The starting design was a 121-residue nanobody against a DUF2004 domain-containing protein from Neisseria. All structures and binding effects described here were computed, and none was tested experimentally.

Target sequence: MDAFAAFLSELEKADDAARAALTEYLKRDSRYIDFHTEDTQTSRDAAKFVRTMQLIYISLWAKNPAFAVMDYMPANIESDEILAVKLHLDGSIFSIDWES

Starting design: EVQLVESGGGLVQPGGSLRLSCAASGFLFFVFAMSWVRQAPGKGLEWIGRIYVLEGTNYNPSLKSLVTISRDNSKNTLYLQMNSLRAEDTATYYCATAGPPRFGIEGLKYWGQGTTVTVSS

A model of the two together, with the target as the first chain:
Amino acid sequence: MDAFAAFLSELEKADDAARAALTEYLKRDSRYIDFHTEDTQTSRDAAKFVRTMQLIYISLWAKNPAFAVMDYMPANIESDEILAVKLHLDGSIFSIDWES
Amino acid sequence: EVQLVESGGGLVQPGGSLRLSCAASGFLFFVFAMSWVRQAPGKGLEWIGRIYVLEGTNYNPSLKSLVTISRDNSKNTLYLQMNSLRAEDTATYYCATAGPPRFGIEGLKYWGQGTTVTVSS
Repeated sequence: MDAFAAFLSELEKADDAARAALTEYLKRDSRYIDFHTEDTQTSRDAAKFVRTMQLIYISLWAKNPAFAVMDYMPANIESDEILAVKLHLDGSIFSIDWES
Repeated sequence: EVQLVESGGGLVQPGGSLRLSCAASGFLFFVFAMSWVRQAPGKGLEWIGRIYVLEGTNYNPSLKSLVTISRDNSKNTLYLQMNSLRAEDTATYYCATAGPPRFGIEGLKYWGQGTTVTVSS
């Protein structure tokens, strides 16, 4: 699948786009931050929270059309909770979902 | 089939250093976060740390000054560098990964067989 290889060859660019999208997601919906930081001021800085997150897994789906899922979790907190960023293979983002 | 095979264990003197390797096969190594875990004789599992897809790391705070995790995606190999080893670091060392992502030892689904490190004079 050459399209998957092309996507993965630009992974740092996809990561940048995913983090920007995660920031906007967390600005609109604080529940994920609230879950992980119950006694902190989580509504104040979505971008700061995203900087604590790390890409832990990439899955590639041979659907029609094919897509990628980039799974992020906070690195400084033990958690089973992921934010899954779903992308077309051109790197454009179409969904962010909270999965566990 | 997912396979993880650790190597590099053996006898080392207190204060010494050792690098362990974990050879991965049967899956697309570079898309996974990878973990190291150890088990001392008669003890439970102790998480050492994790390296993420883009090579950020997170370590057990009690071990952070003693260990460094790295990966070489071109060789499908995970490494654990250990320094200033003590008798209490005697353990079997495992590499592991979750399929779909999970934190913690309960989330680690695929494990190697382990490599034994003995720290003794």

Residues are numbered sequentially along each chain, not by an antibody scheme. The binder lay along a target strand, with Val31, Ala33 and Val53 forming backbone hydrogen bonds to target Ile58, Ile56 and Leu55, respectively. In CDR1, Phe30 rested on target Leu8 and Phe32 on target Tyr57. In CDR2, Tyr52 covered target Gln54, Leu55, Ile56 and Ala75, while Leu54 reached a target helix. In CDR3, Pro101 met target Tyr57 and Ile82, and Phe103 met target Met73. Each step made swaps in the template, the best binder so far.

## Step 1: Val31Ile/Asn58Tyr

Val31Ile/Asn58Tyr compromised predicted affinity. Val31 had sat against target Tyr57 and Ile58, and Asn58 had hydrogen-bonded to the backbone of target Ala75. Both swaps added bulk, so crowding was plausible, but the variant could not be placed reliably on the target.

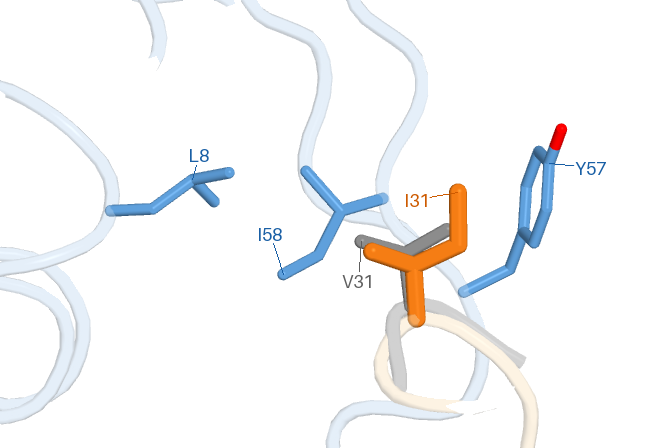
Val31Ile is shown with the old side chain in gray, the new one in orange, and target Leu8, Tyr57 and Ile58 in blue. The close-ups each come from a single predicted structure, whose polar contacts are dashed; the discussion ignores those that don't recur across predictions.

## Step 2: Pro100Gly/Phe103Val

With Pro100Gly/Phe103Val, the modelled hold on the target was far firmer, and this variant became the template. Pro100 had made no steady contact, whereas Gly100 grazed target Tyr57. Position 103 exchanged target Met73 for Ile56. A more flexible, less bulky CDR3 may have settled better against the strand, although neither swap was tested alone.

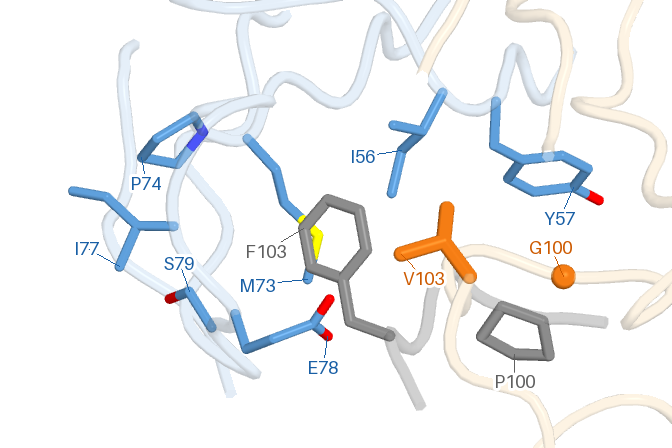
Pro100Gly/Phe103Val is shown with target residues including Ile56, Tyr57 and Met73.

## Step 3: Phe32Ile/Pro101Val

Phe32Ile/Pro101Val was predicted to make the binder much less sticky. Ile32 still met target Tyr57. Pro101 had contacted target Tyr57, Asp71 and Ile82, but valine traded Ile82 for Ile56, which binder Val103 no longer reached. Removing the rigid proline may have rearranged CDR3.

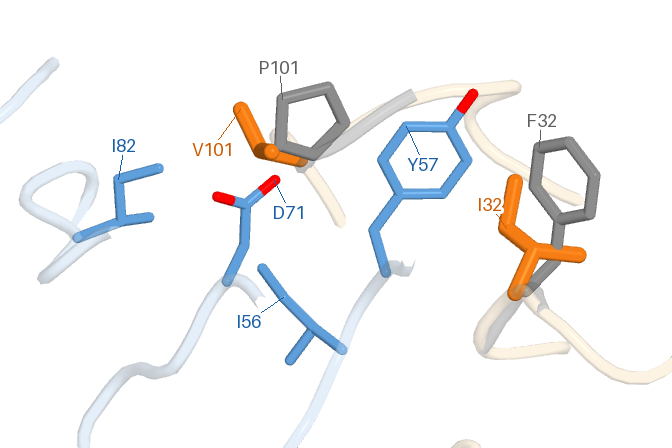
Phe32Ile/Pro101Val is shown with target Ile56, Tyr57, Asp71 and Ile82.

## Step 4: Phe30Tyr/Phe32Asn

Predicted binding improved with Phe30Tyr/Phe32Asn, and both swaps were carried forward. Tyr30 stayed on target Leu8 and Asn32 on target Tyr57, while binder Val31 gained contact with Leu8. The more polar side chains may have suited partly exposed positions, but their contributions could not be separated.

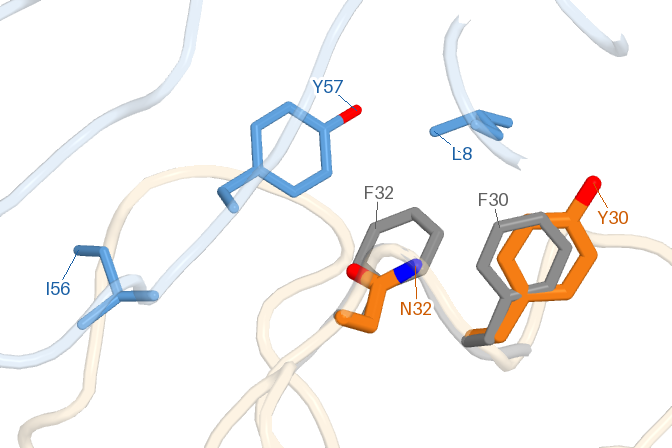
Phe30Tyr/Phe32Asn is shown with target Leu8, Ile56 and Tyr57.

## Step 5: Tyr52Leu/Gly99Leu

The computed effect of Tyr52Leu/Gly99Leu was strongly unfavorable. Tyr52 had spanned target Gln54, Ile56 and Ala75, whereas leucine reached only Gln54. Position 99 still just brushed target Tyr57. Although contacts appeared elsewhere, binder Ala33 and Val53 lost their backbone hydrogen bonds, suggesting that the strand pairing had been disturbed.

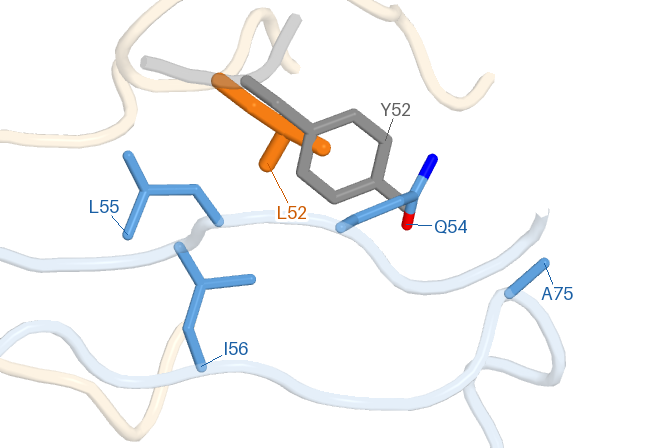
Tyr52Leu is shown with target Gln54, Leu55, Ile56 and Ala75.

## Step 6: Asn32Val/Val53Glu

Modelling indicated that Asn32Val/Val53Glu greatly diminished binding, and no dependable arrangement emerged. Asn32 had touched target Tyr57, and Val53 had nestled among target Leu55, Ile56 and Ile58. Burying a charged glutamate in that hydrophobic patch would probably be costly.

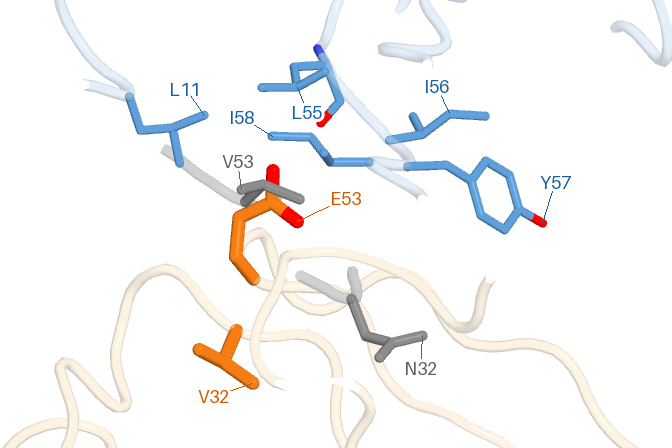
Asn32Val/Val53Glu is shown with target Leu11, Leu55, Ile56, Tyr57 and Ile58.

## Step 7: Val53Ile/Gly100Tyr

Val53Ile/Gly100Tyr severely compromised predicted affinity and left the binder's placement uncertain. Isoleucine preserved hydrophobic character beside target Leu55, Ile56 and Ile58 but needed more room, while tyrosine put a large ring where glycine had skimmed target Tyr57. Either could have spoiled the fit.

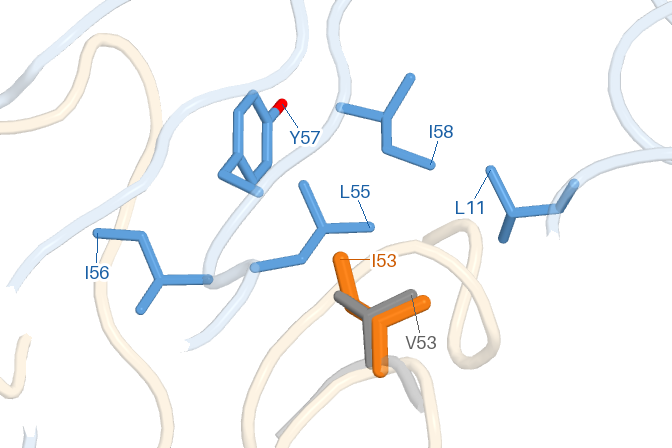
Val53Ile is shown with target Leu11, Leu55, Ile56, Tyr57 and Ile58.

## Step 8: Tyr52Val/Gly100Asn

Judged against the template, Tyr52Val/Gly100Asn had a far looser predicted hold. No trustworthy complex was obtained. Valine was probably too short to bridge target Gln54, Ile56 and Ala75 as tyrosine had, and asparagine may have restricted CDR3 near target Tyr57.

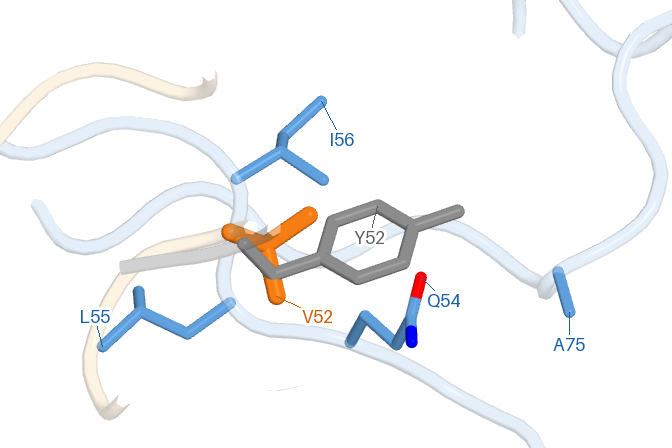
Tyr52Val is shown with target Gln54, Leu55, Ile56 and Ala75.

## Step 9: Gly56Thr/Pro101Arg

Gly56Thr/Pro101Arg left the modelled binder about as sticky as before, and the template was retained. Thr56 turned a glancing contact with target Gln54 into a hydrogen bond. Arg101 kept proline's contacts with target Tyr57, Asp71 and Ile82 and added salt bridges to target Asp71 and Glu99. These gains may have been offset by the cost of stripping water from polar groups, or by binder Val31 leaving target Leu8.

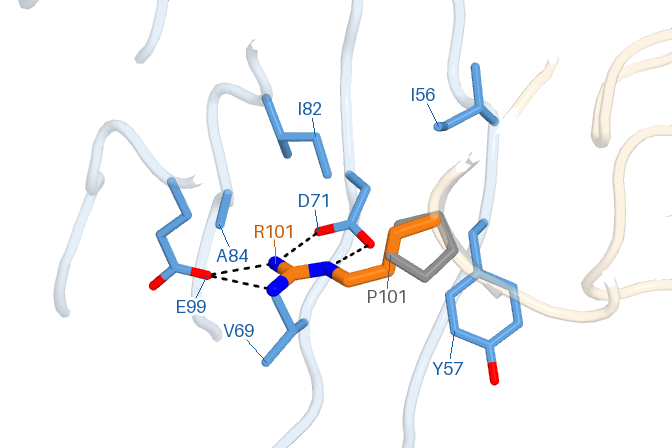
Pro101Arg is shown with target residues including Tyr57, Asp71, Ile82 and Glu99.

## Step 10: Leu28Tyr/Gly100Asn

Predicted binding deteriorated sharply with Leu28Tyr/Gly100Asn. Leu28 had hardly reached target Phe4, and tyrosine instead lay on target Met1. Asn100 engaged target Tyr57 more fully than glycine had, and binder Arg102 gained a salt bridge to target Glu99. However, binder Pro101 replaced Val103 on target Ile56, suggesting an unfavorable shift of CDR3.

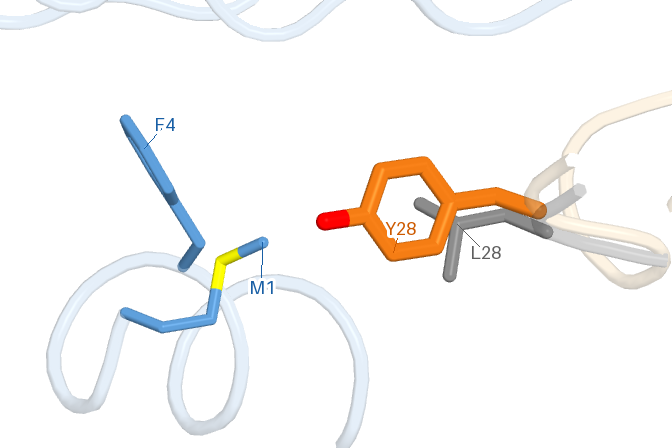
Leu28Tyr is shown with target Met1 and Phe4.

## Step 11: Tyr52Thr/Arg102Met

Tyr52Thr/Arg102Met had a highly unfavorable computed effect. Thr52 kept target Gln54 but gave up Ile56 and Ala75, while position 102 remained peripheral with either side chain. Loss of the aromatic ring's coverage was the likelier cause, though removing the charge may also have mattered.

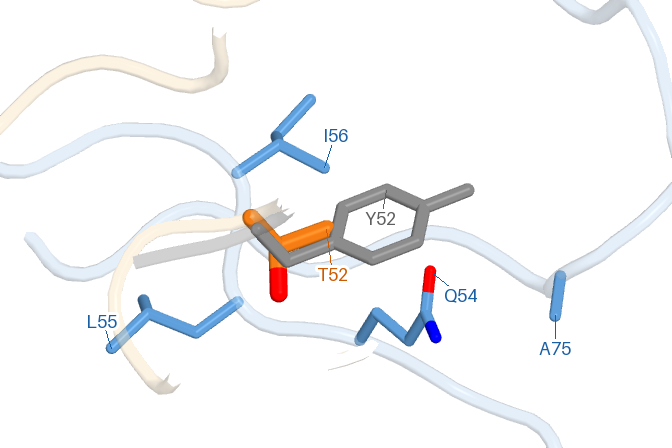
Tyr52Thr is shown with target Gln54, Leu55, Ile56 and Ala75.

## Step 12: Leu54Tyr/Gly100Pro

Leu54Tyr/Gly100Pro was estimated to diminish binding greatly, and its bound geometry was unresolved. Leu54 had fitted between Leu11 and Asp15 of the target helix and Leu55 of the strand, where tyrosine may have been too large. Proline also restored the starting design's backbone constraint in CDR3.

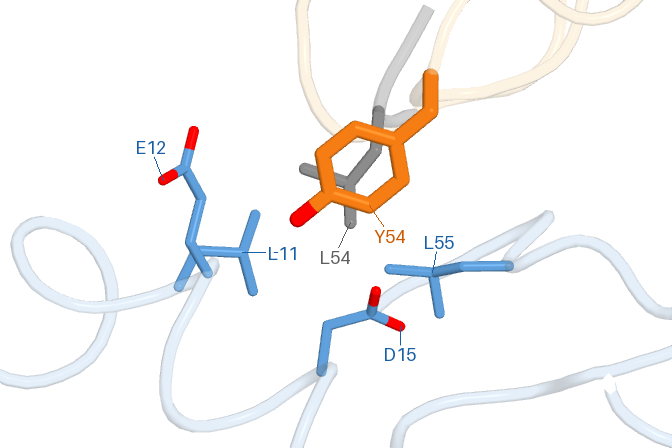
Leu54Tyr is shown with target Leu11, Glu12, Asp15 and Leu55.

## Step 13: Leu54Val/Val103Gln

Leu54Val/Val103Gln heavily compromised expected affinity. The shorter Val54 retained target Leu11 and Asp15 but lost Leu55, and Gln103 set a polar side chain against hydrophobic target Ile56. Either may have outweighed the new contacts from binder Tyr52 to target Leu55 and from the binder's Gly99 backbone to target Tyr57.

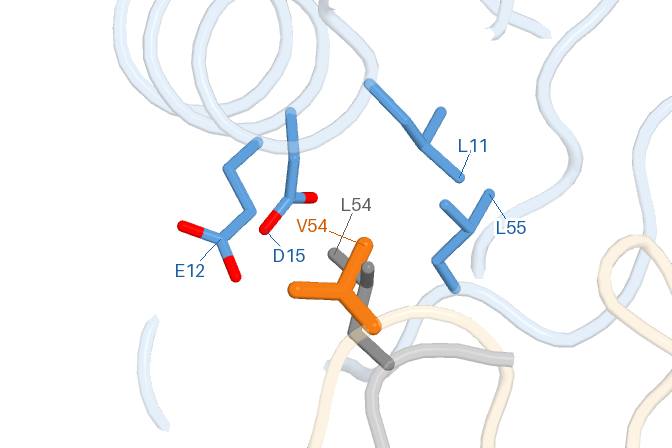
Leu54Val is shown with target Leu11, Glu12, Asp15 and Leu55.

## Step 14: Tyr52Thr/Asn58Trp

The modelled grip of Tyr52Thr/Asn58Trp was much looser than the template's. Threonine again reached only target Gln54. Trp58 leaned on target Ala75 without asparagine's hydrogen bond, and binder Val31 lost target Leu8. A ring at position 58 apparently could not replace the one at 52.

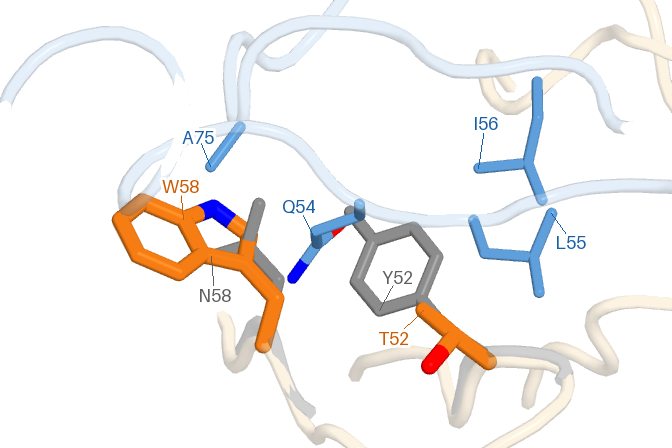
Tyr52Thr/Asn58Trp is shown with target Gln54, Leu55, Ile56 and Ala75.

## Step 15: Ala33Tyr/Asn58Tyr

Ala33Tyr/Asn58Tyr rendered the binder less sticky in the prediction. Tyr33 preserved both the backbone bond and the packing with target Ile56. The hydrogen bond from position 58 moved from target Ala75 to Asn76, and binder Arg50 gained polar contacts with target Ile77 and Glu78. These contacts did not explain the decline.

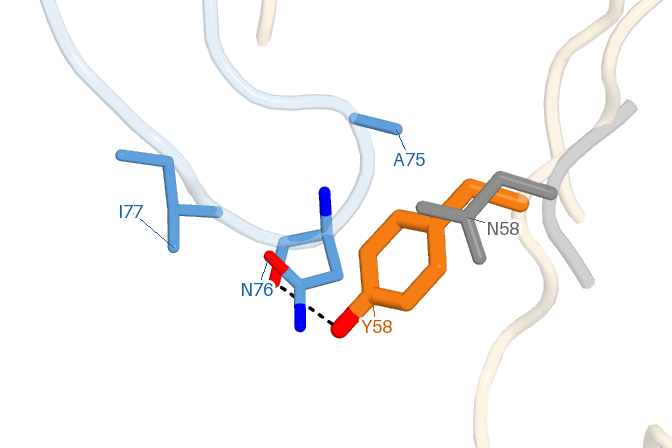
Asn58Tyr is shown with target Ala75, Asn76 and Ile77.

## Step 16: Asn32Met/Pro101Val

Computed binding deteriorated steeply with Asn32Met/Pro101Val. Met32 stayed on target Tyr57, but Val101 held only target Ile82, losing Tyr57 and Asp71. As in step 3, valine covered only part of the patch that proline and arginine spanned, which may account for the loss.

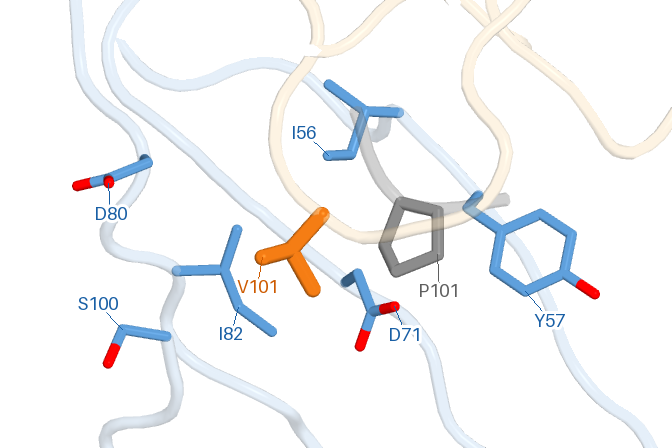
Pro101Val is shown with target residues including Tyr57, Asp71 and Ile82.

## Final design and target preferences

The best design was the step 4 variant, Phe30Tyr/Phe32Asn/Pro100Gly/Phe103Val. It was predicted to bind far better than the start, through a confidently modelled interface.

Final design: EVQLVESGGGLVQPGGSLRLSCAASGFLFYVNAMSWVRQAPGKGLEWIGRIYVLEGTNYNPSLKSLVTISRDNSKNTLYLQMNSLRAEDTATYYCATAGGPRVGIEGLKYWGQGTTVTVSS

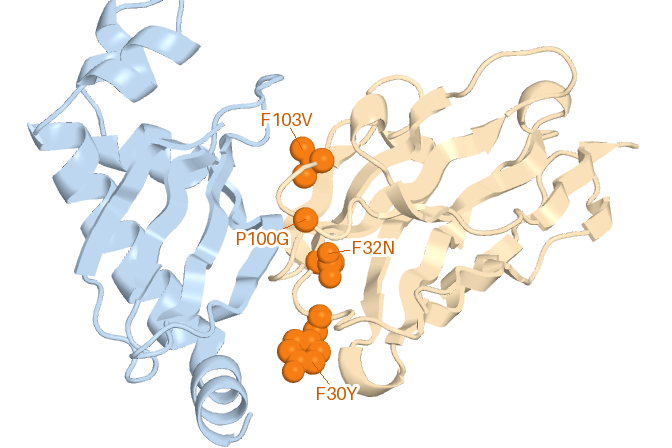
The final complex is shown with the target in pale blue, the binder in pale orange and the side chains that differ from the start as orange spheres.

The predictions favored a binder that paired its backbone with the target's Leu55 to Ile58 strand through Val31, Ala33 and a small hydrophobic Val53. Around that pairing, they favored an aromatic Tyr52 across target Gln54, Ile56 and Ala75, a Leu54 linking helix and strand, and an Asn58 bonded to the target backbone. Tyr30 and Asn32 together suited target Leu8 and Tyr57. CDR3 fared best with flexible Gly100, compact hydrophobic Val103 on target Ile56, and proline, or possibly arginine, at 101 spanning target Tyr57, Asp71 and Ile82.

Swaps to avoid in the binder included smaller residues at 52, charge or extra bulk at 53, resizing at 54, aromatics at 58, replacement of Gly100, valine at 101 and glutamine at 103. Because all swaps came in pairs, these preferences remain inferences, best supported where the pattern recurred, as at positions 52 and 100.